An antibody facing this site on a cupin domain-containing protein from Clostridium has to cover a chemically mixed surface. Its strands and loops present lysines, carboxylates and histidines alongside nonpolar side chains and exposed backbone, and any polar group that gets buried needs a partner to replace the water it loses. All structures and binding changes described here come from computer prediction, not from experiment.

Target sequence: MLTSNRRAVNLDNIAAGSQVLAKNEKFKTMCFNFQEGSGLPKHTHDGSASIFIVEGAVDMEFVGEGGLVLRRGDFLTFDARKEHNIIAKETSKVIITISQ

Starting antibody Fv: VH: QVQLQESGAELVRPGASVKLSCKASGYTFTSFKMNWVKQRPGQGLEWIGNIDPEDGKTNYNQKFKDKATLTVDKSSNTAYIQLSSPTSEDSAVYYCTRDFGALDYWGQGTTLTVSA VL: DIQLTQSPALMSASPGEKVTMTCSASSSVDNVYWYQQKPRSSPKPWIYLSEYRASGVPARFSGSGSGTSYSLTISSMEAEDAATYYCQQDDGYPWTFGGGTKLELK

Residues are numbered sequentially along each chain, not by an antibody scheme, and binder residues are marked heavy or light. Each variant is built on and compared with the baseline, the best design so far, which changes only when stated.

In the starting design, heavy F100 of CDR-H3 lies across target S38 through P41 and reaches I87. Light CDR-L2 runs along target K42 through D46, and its E51 forms salt bridges with target K23 and K28.

Heavy D52->N leaves computed binding about where it was. This CDR-H2 position has no stable contact with the target as either acid or amide, which probably explains why its charge matters little. Elsewhere, light L49 loses its packing against target L40 at no evident cost.

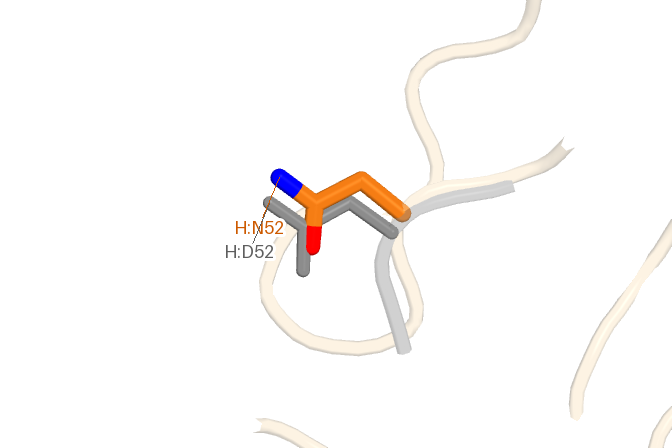
Heavy D52->N, with no target residue near enough to draw; close-ups show the old side chain in gray, the new one in orange and target residues in blue. Throughout, dashed lines are the polar contacts of just the one model drawn; the text follows the consensus of the predictions, so the two can differ.

With light S55->N, computed binding goes down sharply. In the baseline, this CDR-L2 serine pairs backbone to backbone with target K42 and hydrogen bonds to target E83. The variant has no reliable pose, so its contacts cannot be read. Asparagine may be unable to reproduce the geometry of the serine hydroxyl.

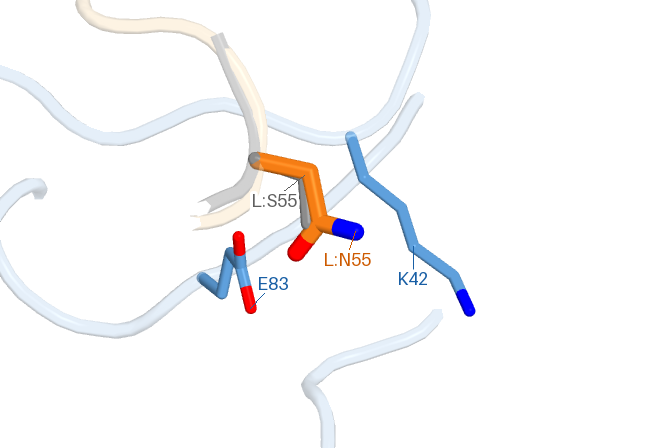
Light S55->N beside target K42 and E83.

The calculation disfavors heavy F100->I / light D30->A / light Y52->I. Isoleucine at heavy 100 keeps target P41 and I87 but gives up S38, G39 and L40, as might be expected when a branched chain replaces a broad ring. Light 52 keeps target H43 and H45 but loses I98, and light 30, in CDR-L1, loses a faint contact with target S18 through V20. Heavy F32 settles against target G37, but packing shrinks overall. No single mutation can be blamed.

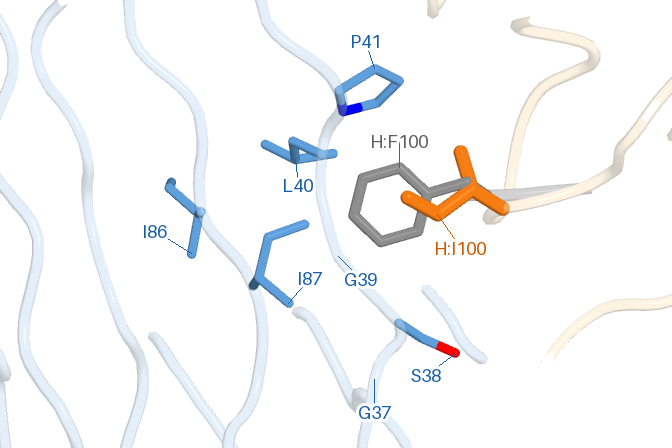
Heavy F100->I with target G37 through P41, I86 and I87.

Heavy F100->A / heavy G101->N / light Y48->D is predicted to be very harmful. It removes the rings of heavy F100 and light framework Y48, which both rest on target P41, and adds a side chain where heavy G101 grazes target G39. No dependable pose results. Stripping aromatic cover from the proline is a plausible cause, though the mutations are not separated.

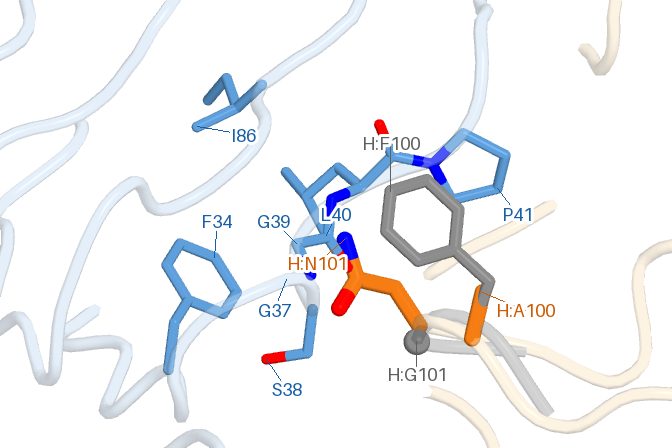
Heavy F100->A / heavy G101->N laid onto the baseline pose, near target F34, G37 through P41 and I86.

Computed binding falls steeply for heavy F32->W / light L49->M / light S50->I. The tryptophan, in CDR-H1, gains packing on target G37 and S38, and the methionine covers target F32 and L40 just as leucine does. Light 50 loses a marginal contact with target K28, while target K23 loses both its salt bridge to light E51 and its hydrogen bond to the light G65 backbone. The added bulk may shift the light chain away from that lysine.

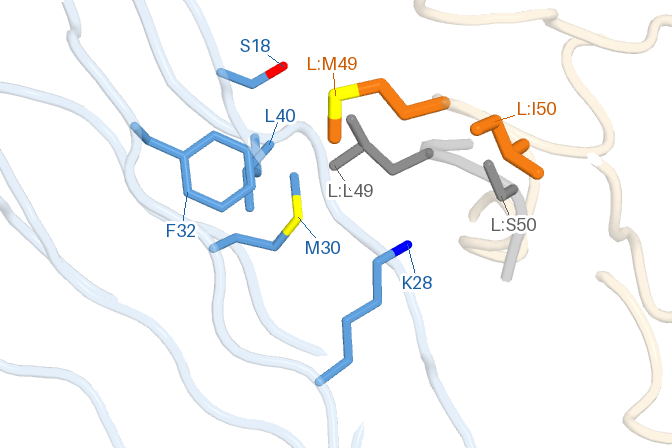
Light L49->M / light S50->I with target S18, K28, M30, F32 and L40.

Heavy F100->T / light D30->S / light Y52->N is disfavored by the calculation. Threonine exchanges the ring's packing for a backbone hydrogen bond with target G39, serine bonds to the backbone of target S18, and asparagine retains only target H43. Heavy A102 picks up target P41. The new contacts apparently do not repay the lost nonpolar surface.

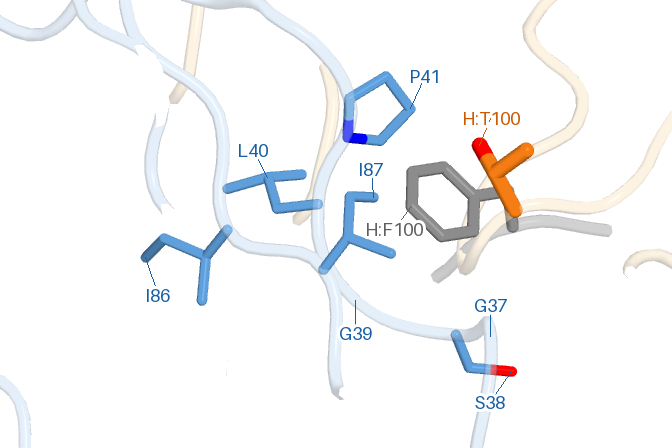
Heavy F100->T with target G37 through P41, I86 and I87.

For heavy F32->H / heavy D52->N / light D91->E, computed binding goes up. The contacts do not explain why: histidine only brushes target G37, as phenylalanine does, and neither heavy 52 nor light 91, in CDR-L3, engages the target before or after. Heavy D52->N is neutral alone, but credit within this combination cannot be assigned. All three mutations enter the baseline.

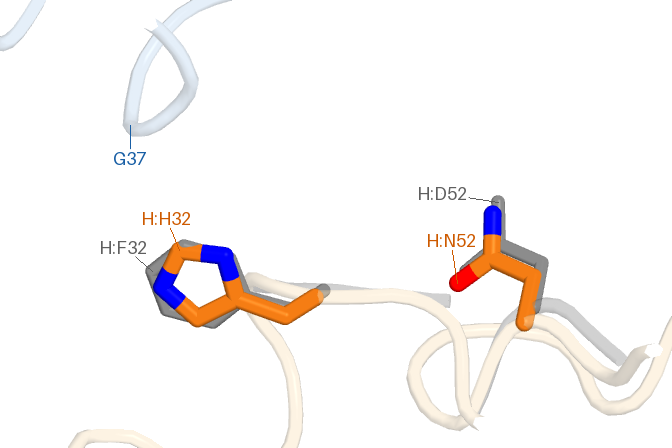
Heavy F32->H / heavy D52->N near target G37.

Light N31->L / light L49->P / light A54->L is strongly disfavored by the calculation. In the baseline, light L49 packs against target F32, light N31 skims target S18, K28 and M30, and light A54 skims target K42. The variant yields no trustworthy pose. Proline could distort CDR-L2, or the leucines could crowd the interface edge.

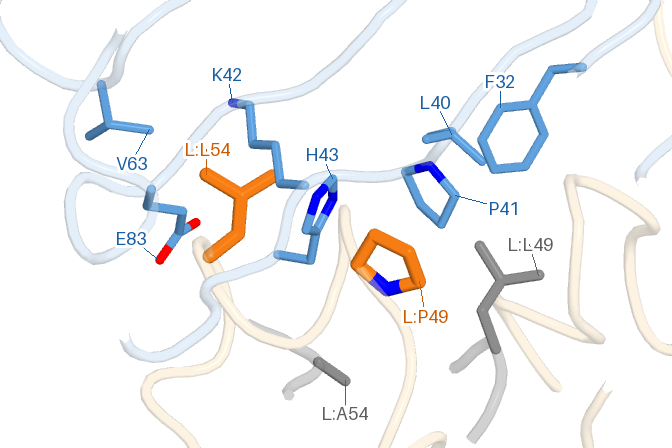
Light L49->P / light A54->L laid onto the baseline pose, near target F32, L40 through H43, V63 and E83.

Heavy D104->F / light A54->E also sends computed binding far down. Heavy D104, in CDR-H3, sits against target P41, and light A54 is next to target K42. An aromatic ring by a proline and an acid by a lysine look like reasonable pairings, yet no reliable pose emerges. One or both side chains may not fit.

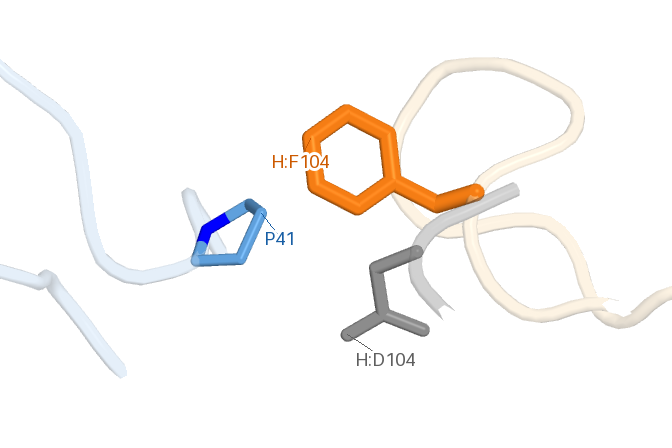
Heavy D104->F beside target P41.

The prediction for light Y52->E / light S55->I is severe harm, again with no pose to trust. Glutamate puts a charge where tyrosine packs on target H43, H45 and I98, and isoleucine has no hydroxyl to offer target E83. Either could leave a carboxylate poorly satisfied.

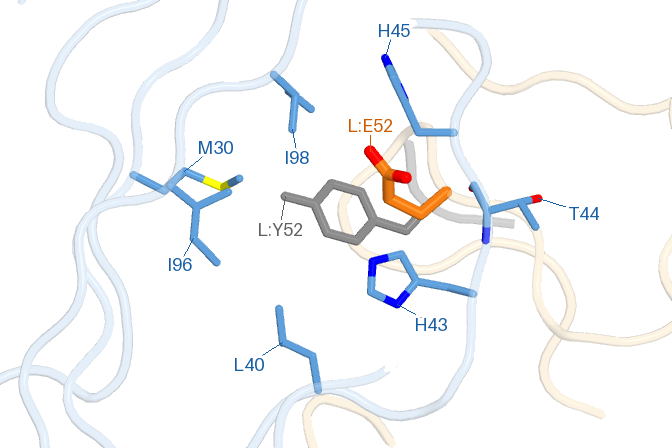
Light Y52->E with target M30, L40, H43 through H45, I96 and I98.

Light E51->D is predicted to be helpful. The shorter acid gives up the salt bridge to target K23 but keeps the one to K28, along with its hydrogen bond and packing at target H45. The light L49 backbone also gains a hydrogen bond to K28. Aspartate seems to draw CDR-L2 into a closer fit around that lysine, and it joins the baseline.

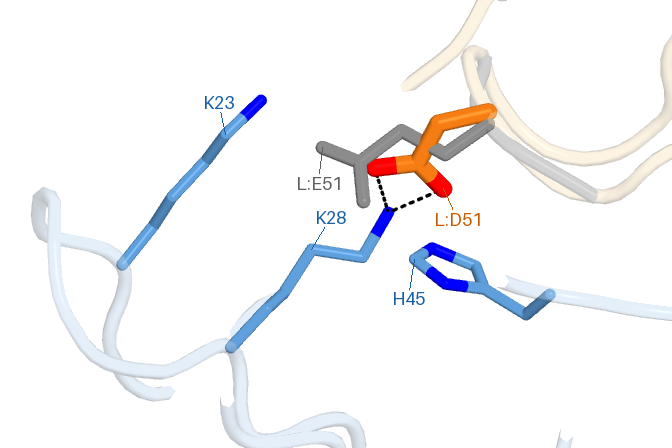
Light E51->D with target K23, K28 and H45.

After light D51->N, computed binding goes down by a wide margin. The amide preserves the hydrogen bond and packing at target H45 but cannot form the salt bridge to target K28, which instead gains a hydrogen bond from light N31. Because aspartate and asparagine are nearly the same shape, this points to the negative charge as the important feature.

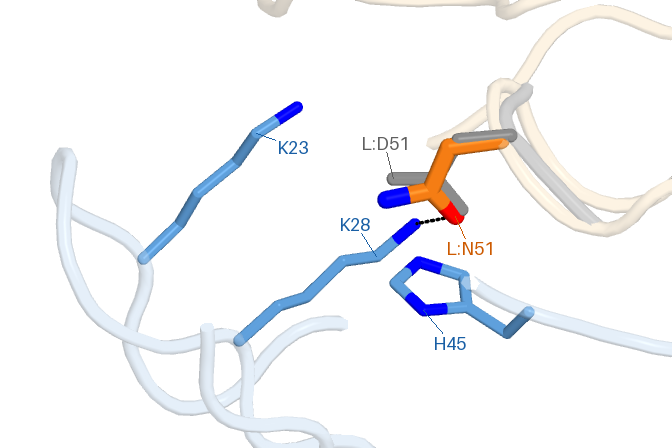
Light D51->N with target K23, K28 and H45.

The calculation weighs heavily against heavy D104->V / light N31->G / light S55->N. These replace the residue resting on target P41, one grazing target S18, V20, K28 and M30, and the serine bonded to target K42 and E83. No credible pose is found. Light S55->N is very damaging alone in the starting design, so little can be inferred about the other two.

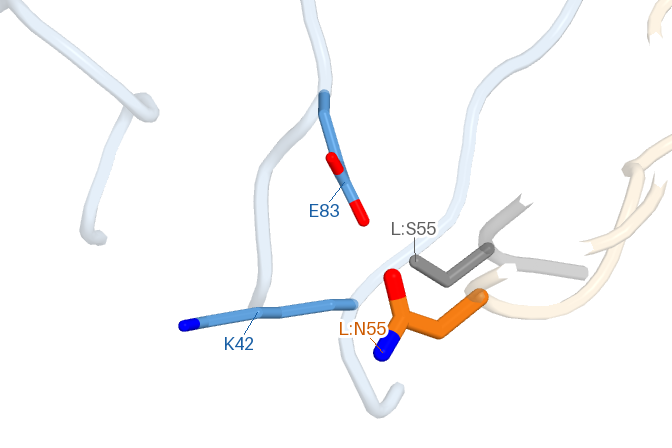
Light S55->N near target K42 and E83.

Light Y48->S is predicted to be harmful. Serine does not reach target P41, where the tyrosine packs, and heavy D104 loses its hold on that proline too. The framework ring thus appears both to contact the target and to support the neighboring CDR-H3 contact.

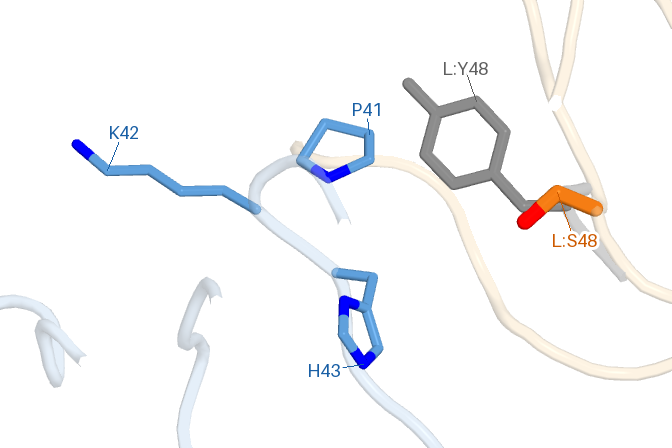
Light Y48->S with target P41, K42 and H43.

Light L49->Y / light Y52->A is favored by the calculation. Tyrosine at light 49 keeps the backbone bond to target K28 and extends the packing from target F32 alone to M30, F32 and L40. Alanine at light 52 retains target H43 but gives up H45 and I98. Light R53 loses a hydrogen bond to target T44, and light S55 its backbone pairing with target K42. Better coverage of the nonpolar patch probably outweighs these losses, and the alanine may make room for the new ring. Neither mutation is tested alone, and both pass into the baseline.

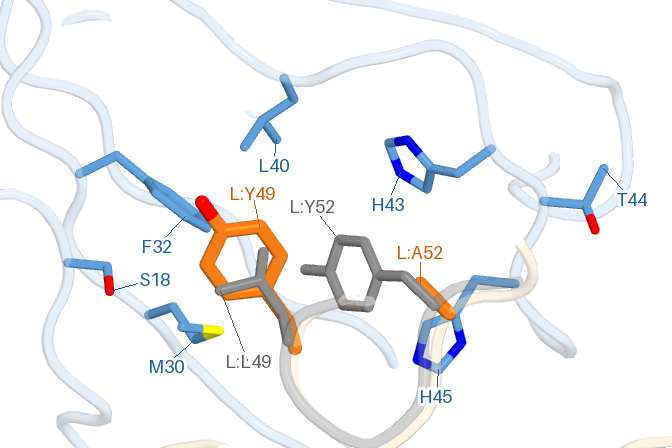
Light L49->Y / light Y52->A with target S18, M30, F32, L40 and H43 through H45.

Computed binding drops with light A52->T / light S55->H. Threonine packs on target H43 as alanine does. Histidine keeps the hydrogen bond to target E83, adds packing there and restores the backbone pairing with target K42, while light R53 regains its bond to target T44. These contacts do not account for the decline, and a longer set of contacts need not mean a better prediction.

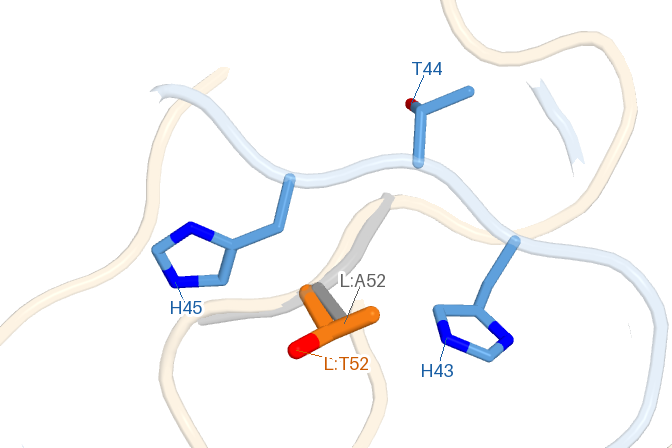
Light A52->T with target H43, T44 and H45.

Light Y49->E / light D51->T makes computed binding much weaker. Glutamate keeps the backbone bond to target K28 and the contact with target F32, but leaves M30 and L40. Threonine still hydrogen bonds to target H45 but loses the packing there and the K28 salt bridge. Light Y48 and A52 gain packing on target H43 and H45, respectively. An acid moved onto the nonpolar patch seems no substitute for one at light 51.

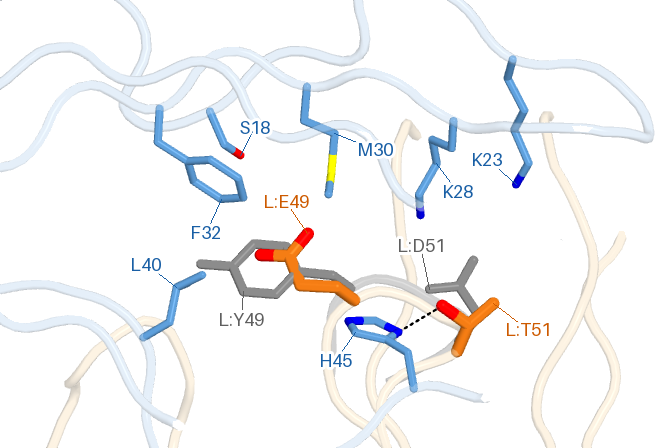
Light Y49->E / light D51->T with target S18, K23, K28, M30, F32, L40 and H45.

The calculation goes against light D30->M / light S55->K. Methionine packs on target Q19 and V20 but lacks the hydrogen bond that aspartate makes to the V20 backbone in this baseline. Lysine packs against target E83 without a salt bridge and loses the serine's hydrogen bond. Backbone pairing with target K42 and the light R53 bond to target T44 return, but apparently do not compensate.

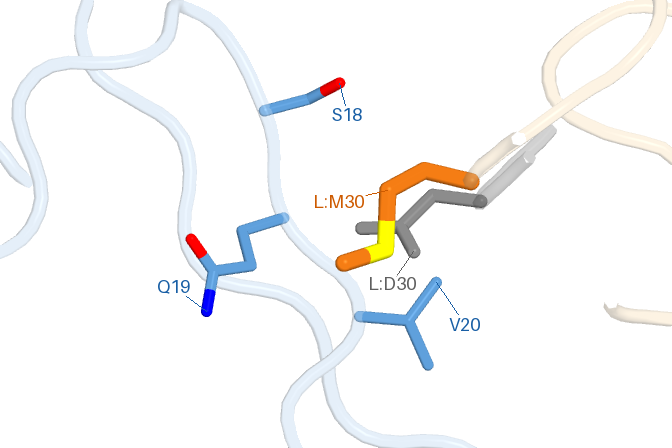
Light D30->M with target S18, Q19 and V20.

The best design overall carries heavy F32->H / heavy D52->N / light L49->Y / light E51->D / light Y52->A / light D91->E. Its predicted binding is far better than that of the start, and its modelled interface is confident.

Final sequence: VH: QVQLQESGAELVRPGASVKLSCKASGYTFTSHKMNWVKQRPGQGLEWIGNINPEDGKTNYNQKFKDKATLTVDKSSNTAYIQLSSPTSEDSAVYYCTRDFGALDYWGQGTTLTVSA VL: DIQLTQSPALMSASPGEKVTMTCSASSSVDNVYWYQQKPRSSPKPWIYYSDARASGVPARFSGSGSGTSYSLTISSMEAEDAATYYCQQDEGYPWTFGGGTKLELK

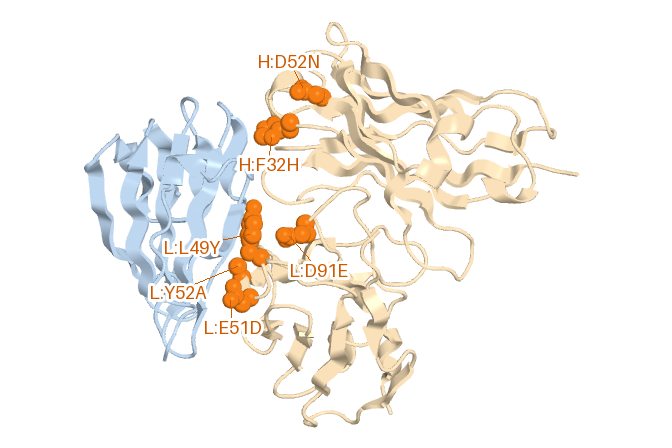
The whole final complex, with the target in pale blue, the binder in pale orange and side chains that differ from the start as orange spheres.

The predictions favor a binder that leans on light CDR-L2, with support from heavy CDR-H3. The clearest preference is for an acid at light 51, aspartate over glutamate, to pair with target K28 and hydrogen bond to H45. Tyrosine at light 49, together with alanine at light 52, suits the target's M30, F32 and L40 patch. Tyrosine at light 48 is favored over target P41, and so, on the evidence of combined mutations only, is phenylalanine at heavy 100 along target S38 through P41.

Serine at light 55 is best kept for target E83, since every variant replacing it fares worse. Light R53, never mutated, pairs with the target T44 backbone and D46, while light D30 on target V20, heavy D104 on target P41 and the light G65 backbone on target K23 complete the modelled interface. The predictions argue against neutralizing light 51, shrinking the rings around target P41 and, less certainly, placing acids at light 49 or 52 or larger side chains at light 54.